# Designing a minibinder against a TCP domain-containing protein

The target is a TCP domain-containing protein, and the sequence below may be only one domain of it. The site poses a mixed chemical problem. Most of it is a helical surface lined with leucine, isoleucine, valine, alanine, phenylalanine and cysteine, which calls for greasy side chains. Around that surface lie lysines, a glutamate and a loop with exposed polar groups, where a buried charge without a partner would be costly. A binder has to cover the first without mishandling the second.

Target: MSQASKHVEWCLNKAKKEIEECKKLGKRQKHRGLLKSNPNLEEAKKHLAKAEHDFEGITKFKEIGFSDWSMSAGFYCIYHCFLAVAAKFGYESSNQTCTISLMRFLKETNKIQLDEKFI

Starting minibinder: DDDDDDDDDLLLAALFFAMLIAYVRMLLGDDDDDSFILAYILYAPARLSGNPKLREEGERIFREFLRAYREIKRKQ

Predicted complex (target, then binder):
Amino acid sequence: MSQASKHVEWCLNKAKKEIEECKKLGKRQKHRGLLKSNPNLEEAKKHLAKAEHDFEGITKFKEIGFSDWSMSAGFYCIYHCFLAVAAKFGYESSNQTCTISLMRFLKETNKIQLDEKFI
Amino acid sequence: DDDDDDDDDLLLAALFFAMLIAYVRMLLGDDDDDSFILAYILYAPARLSGNPKLREEGERIFREFLRAYREIKRKQ
Repeated sequence: MSQASKHVEWCLNKAKKEIEECKKLGKRQKHRGLLKSNPNLEEAKKHLAKAEHDFEGITKFKEIGFSDWSMSAGFYCIYHCFLAVAAKFGYESSNQTCTISLMRFLKETNKIQLDEKFI
Repeated sequence: DDDDDDDDDLLLAALFFAMLIAYVRMLLGDDDDDSFILAYILYAPARLSGNPKLREEGERIFREFLRAYREIKRKQ
């Protein structure tokens, strides 16, 4: 079992436990892990649109002298791309480290073909 | 000279992000030539640059995109 596979499983268990705790306390369900669900193309498209918006921000922030915001737009662009991929394969993530581990897992299992530099 | 280095870094970053976006669009079923054309349009300035590092890195990024693109097409 790879490190990515072990961390994805840890992330799934984390979210499951946190949701169970919320149910016991009668609170709104929240989690800081990874949920497996049905593939959700509409959610994936929403994340892709956010990534495209962030991509446009990279050059516009530089043009008006906000180069530090341009770097932030780049990071958000990548992150939303990862969330789009997660949604396509039926995952909802609330944790950046879990999202990255999920991307490595999907690459290791030949579900996606991503350059290692993106991950 | 310094301005050229900053512009080259921005071009490489834009190429990385555009290739990622194009790949995700194809993965989500927006399989069309628009994503390939966008990637090629962004690659062309790096290929024609007088900076050999920019040409090398731009070509590497585009080759990885082509590999991923062909794999998606093969599975279809």

Everything said here about structure and binding comes from computational prediction; none of it has been measured in a laboratory.

The binder's first helix does most of the work in the starting model. Leu10, Phe16, Phe17, Leu20, Ile21, Val24, Leu27 and Leu28 lie along the target, and Arg25 forms a salt bridge with the target's Glu52. The third helix adds mostly polar contacts through Glu57, Arg60, Glu71 and Lys75. Each trial is compared with the running best, which at first is the starting design.

## Trial 1: D6E

Asp6 lies in the acidic stretch at the start of helix 1 and has no steady contact with the target. The change to glutamate keeps the charge and lengthens the side chain. It is predicted to be tolerated, with no real difference, and the running best stays as it is. Glu6 only grazes the target's Ser67, so little at the interface has changed.

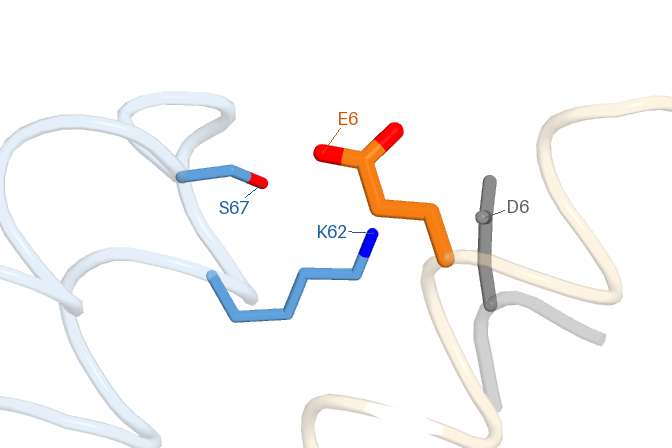
Close-up of D6E near the target's Lys62 and Ser67, with the old side chain in gray, the new one in orange and the target's residues in blue. These views use one predicted model apiece and draw its polar contacts as dashes; some don't hold up in repeat predictions, and the text doesn't count them.

## Trial 2: E57D

Glu57, on helix 3, makes a salt bridge with the target's Lys117. Aspartate carries the same charge on a shorter side chain. By the model, the changed design is about as likely to bind as before, and it is not carried forward. Asp57 loses the salt bridge, probably because it is shorter, while the binder's Glu64 gains a contact with the target's Asp115. The lost ion pair seems to matter little in the prediction.

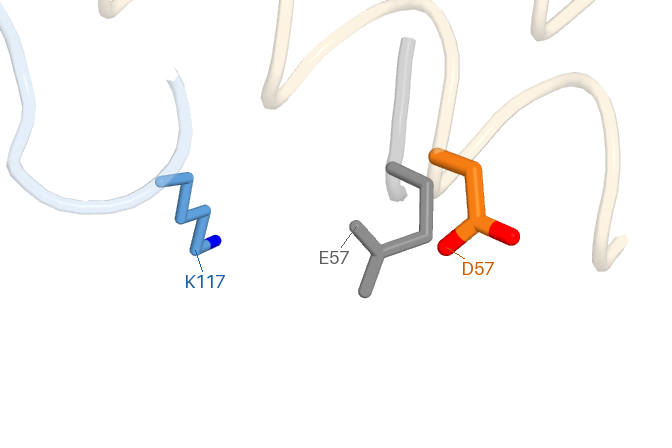
Close-up of E57D beside the target's Lys117.

## Trial 3: K75R

Near the end of helix 3, the side chain of Lys75 hydrogen-bonds to the backbone of the target's Asn110. Arginine is also long and positively charged. The predicted effect is neutral, and the running best is unchanged. Arg75 keeps the hydrogen bond to the Asn110 backbone, which fits the similar chemistry of the two residues.

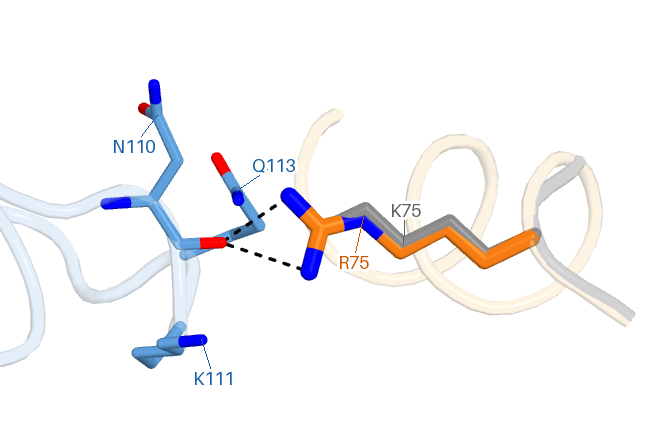
Close-up of K75R near the target's Asn110, Lys111 and Gln113.

## Trial 4: A18T

Ala18 sits mid-helix 1 against the target's Phe55. Threonine adds a little bulk and a hydroxyl group. The change is predicted to be tolerated, with no clear gain or loss, so the running best stands. Thr18 touches Phe55 only lightly. Elsewhere, Leu10 loses Lys62, Phe16 loses Lys117 and Lys75 loses its hydrogen bond, while Phe17 gains Cys77. The contacts alone don't explain why the result is so even.

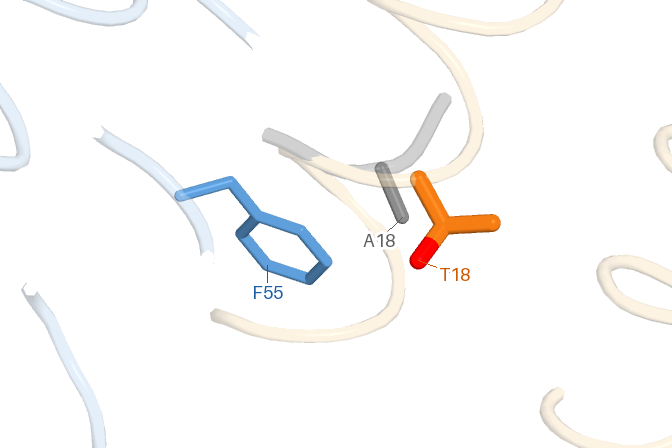
Close-up of A18T against the target's Phe55.

## Trial 5: R60N

Arg60, on helix 3, pairs with the target's Asp115 but also lies close to Lys117, a like charge. Asparagine is shorter and neutral. Binding is predicted to be about as likely as before, and the change is not kept. Asn60 has no steady contact with the target. Losing a favorable and an unfavorable charge interaction together may roughly balance out.

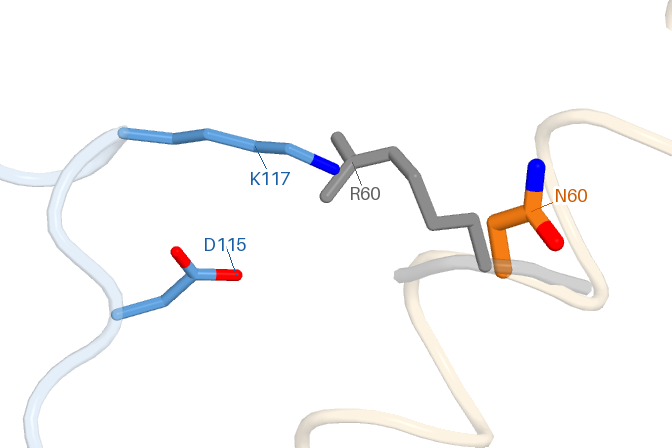
Close-up of R60N between the target's Asp115 and Lys117.

## Trial 6: Y23P

Tyr23, on helix 1, rests against the target's Ile112 and Gln113, and its side chain hydrogen-bonds to the Gln113 backbone. Proline has neither the aromatic ring nor the hydroxyl. This design is less likely to bind, by the model, and the running best is retained. The position of Pro23 is not predicted reliably, so its contacts can't be read. Proline tends to disrupt a helix, which is a likely reason for the loss.

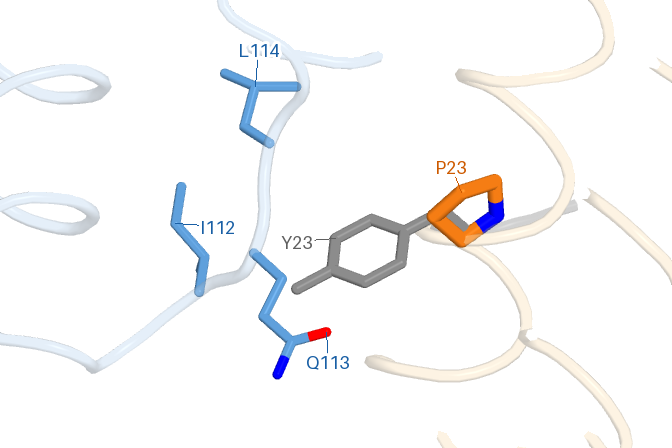
Close-up of Y23P near the target's Ile112, Gln113 and Leu114.

## Trial 7: R60E

Position 60 is changed again, this time from arginine to glutamate, which reverses the charge beside the target's Asp115 and Lys117. The change is predicted to be tolerated, at about the same level, and is not carried forward. Glu60 gives up the pairing with Asp115 and forms a salt bridge with Lys117 instead. With both charges nearby, either sign can find a partner, which may explain the small effect.

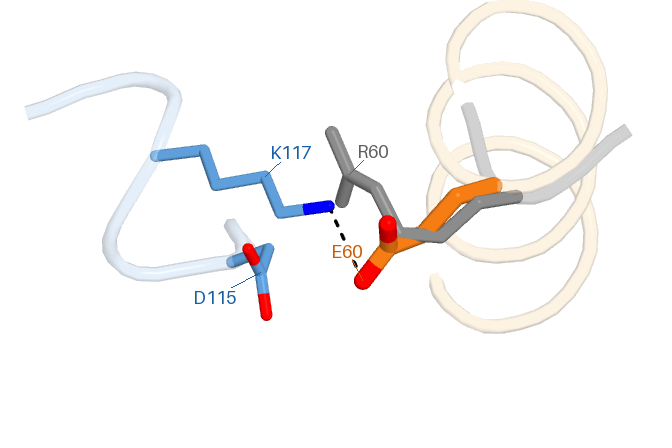
Close-up of R60E between the target's Asp115 and Lys117.

## Trial 8: F17I

Phe17 faces the target from the middle of helix 1, touching Phe55, Ile58, Gly74 and Ile78. Isoleucine is also greasy, but smaller and not aromatic. The change is predicted to be strongly advantageous, and the design with Ile17 becomes the running best. Ile17 keeps Phe55, Gly74 and Ile78, gains Cys77 and gives up Ile58; the binder's Val24 loses Cys81. A more compact side chain may simply fit this crowded nonpolar patch better.

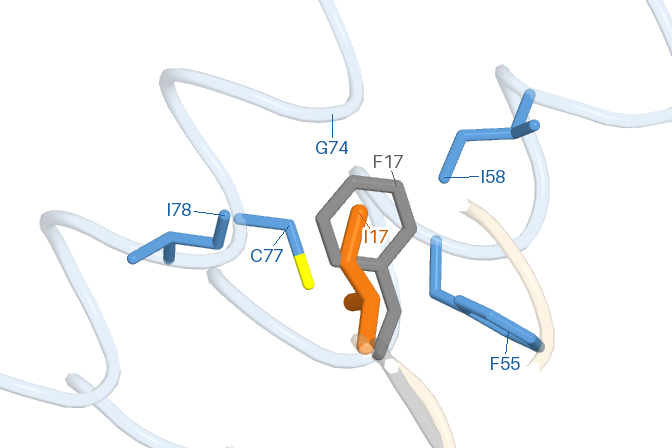
Close-up of F17I among the target's Phe55, Ile58, Gly74, Cys77 and Ile78.

## Trial 9: A14K

Ala14, one helical turn before position 18, makes only slight contact with the target's Phe55 and Ile58. Lysine brings a long chain with a charged end. The predicted effect is positive, and Lys14 joins the running best. It now lies firmly against Phe55 and Ile58 and hydrogen-bonds to Thr59, though the binder's Ile21 loses Glu52. The likely benefit is reach: a greasy stem for the nonpolar residues and a polar end for the threonine.

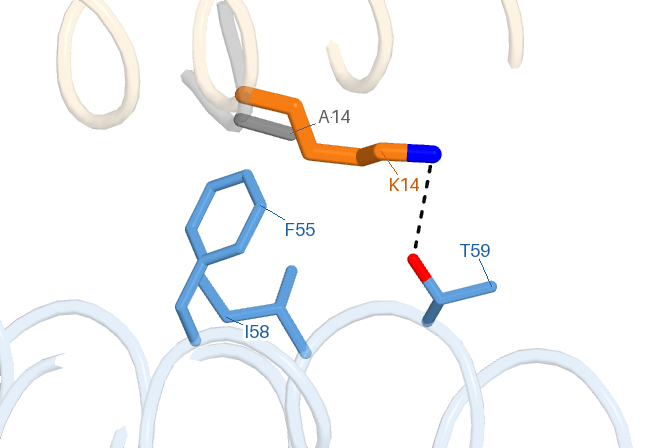
Close-up of A14K near the target's Phe55, Ile58 and Thr59.

## Trial 10: I17L and V24Y

Two changes on helix 1 come together. Ile17 touches the target's Phe55, Gly74, Cys77 and Ile78, and Val24 touches Leu48, Cys81 and Val85. Leucine is close in size to isoleucine, whereas tyrosine is much larger than valine and has a hydroxyl. The pair is predicted to be severely damaging, and the running best is unchanged. Neither new side chain has a dependable predicted position. Tyrosine's bulk is a plausible cause, but the trial can't separate the two changes.

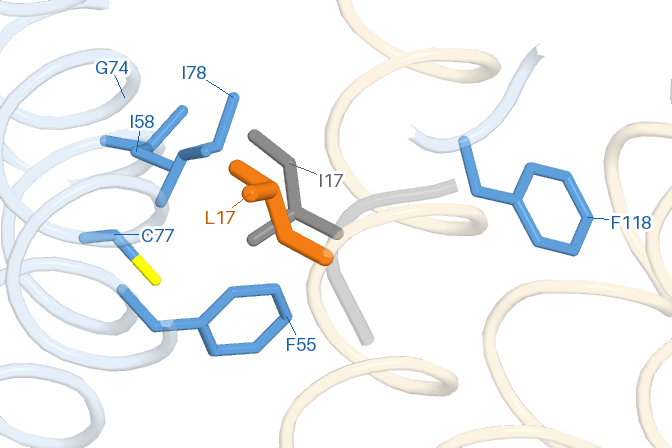
Close-up of I17L near the target's Phe55, Ile58, Gly74, Cys77, Ile78 and Phe118.

## Trial 11: L10F and I21L

Leu10, early in helix 1, touches the target's Lys62, and Ile21, further along, touches Phe55 and Cys77. One change brings in an aromatic ring; the other swaps one aliphatic shape for another. Together they make the design more likely to bind, by the model, and both enter the running best. Phe10 reaches Ile58 as well as Lys62. Leu21 meets Ala51, Glu52, Phe55 and Cys81, losing Cys77. Broader nonpolar contact may help, but the credit can't be divided.

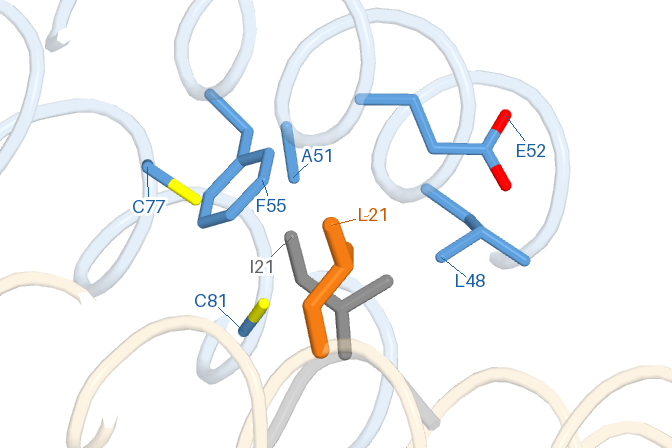
Close-up of I21L near the target's Leu48, Ala51, Glu52, Phe55, Cys77 and Cys81.

## Trial 12: F10I and L27I

Phe10 touches the target's Ile58 and Lys62. Leu27, near the end of helix 1, lies against Val85 and Lys88, and its backbone hydrogen-bonds to Lys88. Both become isoleucine. The predicted effect is negative, so neither is kept. Ile10 loses Ile58, while Ile27 keeps all of Leu27's contacts. Arg60 also loses its salt bridge with Asp115. The smaller side chain at position 10 may contribute, though the two changes are not tested apart.

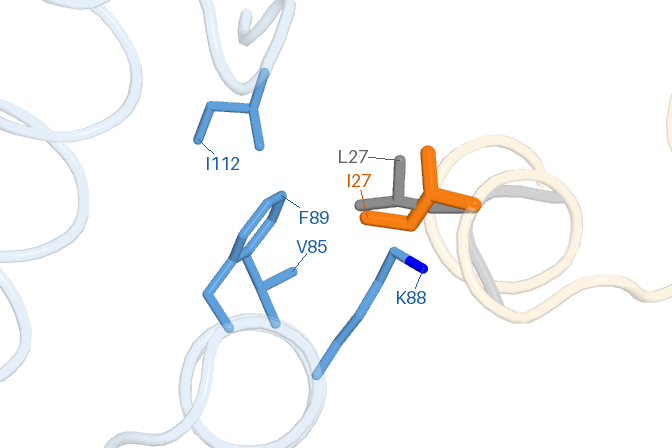
Close-up of L27I near the target's Val85, Lys88, Phe89 and Ile112.

## Trial 13: A18V

Ala18, still against the target's Phe55, is changed to valine, which is larger but remains nonpolar. This is predicted to be heavily damaging, and the running best keeps its alanine. Val18 still touches Phe55. Nearby, Leu20 loses Phe82 and Val24 trades Val85 for Leu48, while Leu21 gains Cys77. These modest shifts don't account for so large a drop.

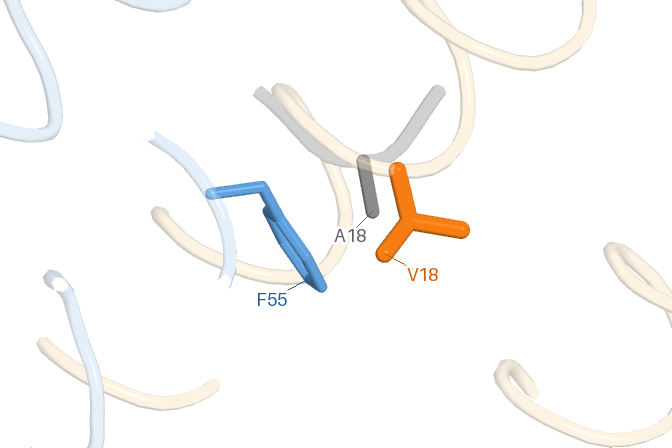
Close-up of A18V against the target's Phe55.

## Trial 14: F10S and E71K

Phe10 touches the target's Ile58 and Lys62, and Glu71, on helix 3, touches Gln113. Serine is small and polar; lysine reverses the charge at position 71. The combination is less likely to bind, by the model, and is dropped. Ser10 hydrogen-bonds to Lys62 but loses Ile58, and Lys71 has only a faint contact with Gln113. Lost nonpolar contact at position 10 is a reasonable suspect, but the effects remain entangled.

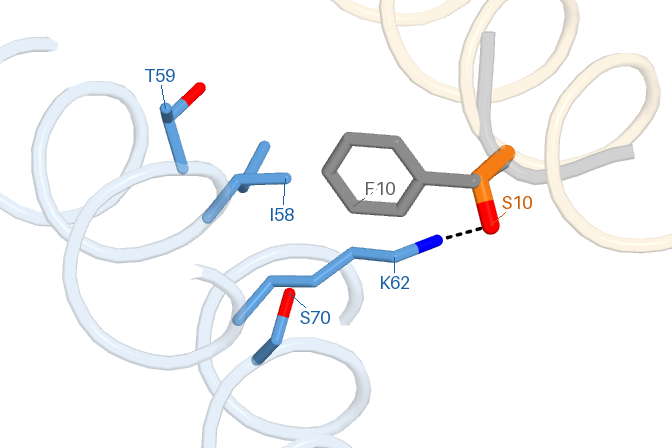
Close-up of F10S near the target's Ile58, Thr59, Lys62 and Ser70.

## Trial 15: L21E

Leu21 sits among the target's Ala51, Glu52, Phe55 and Cys81. Glutamate puts a negative charge there. The change is predicted to be damaging, and the running best stands. Glu21 keeps contact only with Glu52, a like charge, and loses its nonpolar neighbors. Repulsion and the loss of greasy contact both probably count against it.

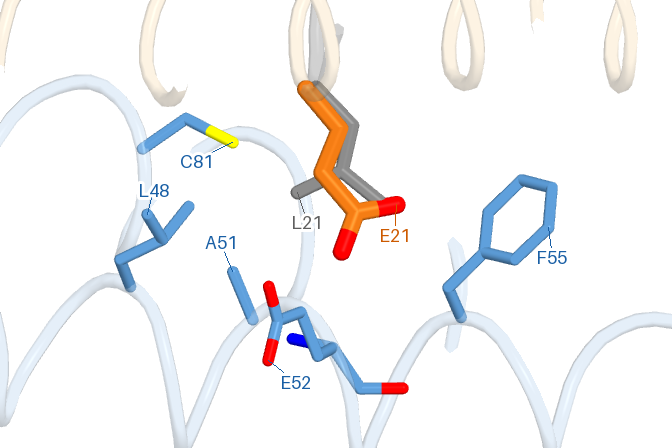
Close-up of L21E near the target's Leu48, Ala51, Glu52, Phe55 and Cys81.

## Trial 16: L28W

Leu28, at the end of helix 1, nestles among the target's Leu41, Ala44, Lys45, Leu48 and Lys88. Tryptophan is nonpolar too, but far bulkier. The predicted effect is negative, and leucine stays. Trp28 keeps Leu41, Ala44 and Lys88 and gains Ala84, but loses Lys45 and Leu48; the binder's Leu27 also loses Val85. The large ring system probably fits this spot less well.

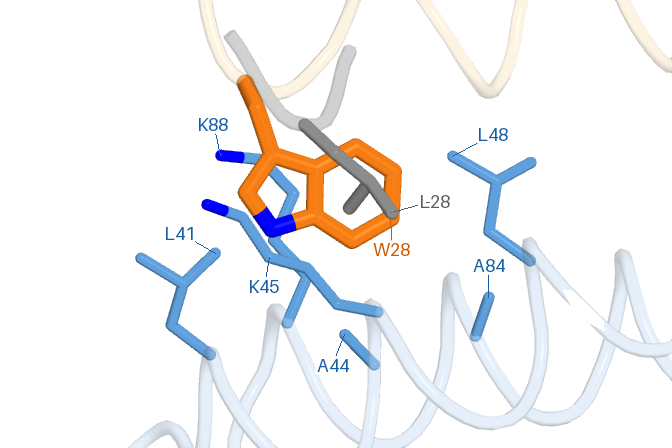
Close-up of L28W near the target's Leu41, Ala44, Lys45, Leu48, Ala84 and Lys88.

## The best design

The overall best is the design reached in trial 11. It differs from the start by L10F, A14K, F17I and I21L, and is predicted to be far more likely to bind than the starting design.

Final design: DDDDDDDDDFLLAKLFIAMLLAYVRMLLGDDDDDSFILAYILYAPARLSGNPKLREEGERIFREFLRAYREIKRKQ

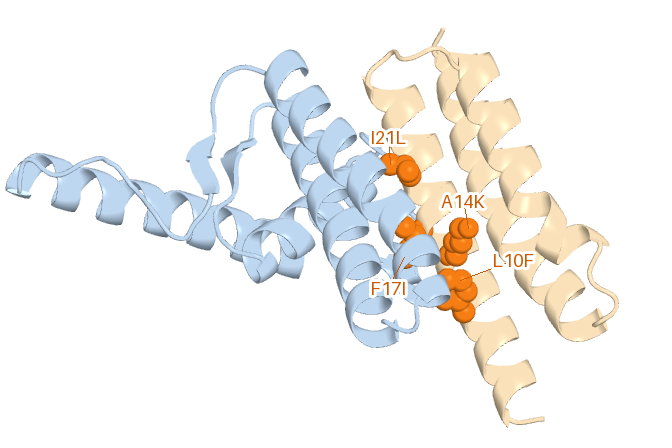
The whole final complex, with the target in pale blue, the binder in pale orange and the side chains that differ from the start as orange spheres.

## What this target wants from a binder

The predictions favor a first helix that presents a mostly nonpolar face, with side chains sized to each spot. Position 17 favors isoleucine over phenylalanine against the target's Phe55, Cys77 and Ile78. Position 21 favors an aliphatic residue, and a negative charge beside Glu52 is best avoided. Position 28 favors leucine over tryptophan. At position 18, alanine is the safe choice: threonine is tolerated in the starting design, but valine is strongly damaging in a later one, for reasons the contacts don't show.

The edges of that face can use mixed chemistry. Lysine at position 14 suits a place where Phe55 and Ile58 lie next to Thr59. Phenylalanine at position 10 appears in the best design, and both designs that replace it do worse, but every trial there includes a second change, so this preference is provisional. Tyrosine at position 23 offers a ring for Ile112 and a hydrogen bond to the Gln113 backbone; proline is a poor substitute.

Helix 3 looks more forgiving. Position 60 tolerates positive, neutral and negative side chains near Asp115 and Lys117, position 57 tolerates a shorter acid, and position 75 accepts either lysine or arginine. The predictions therefore favor spending design effort on the fit of helix 1 before refining the charges on helix 3.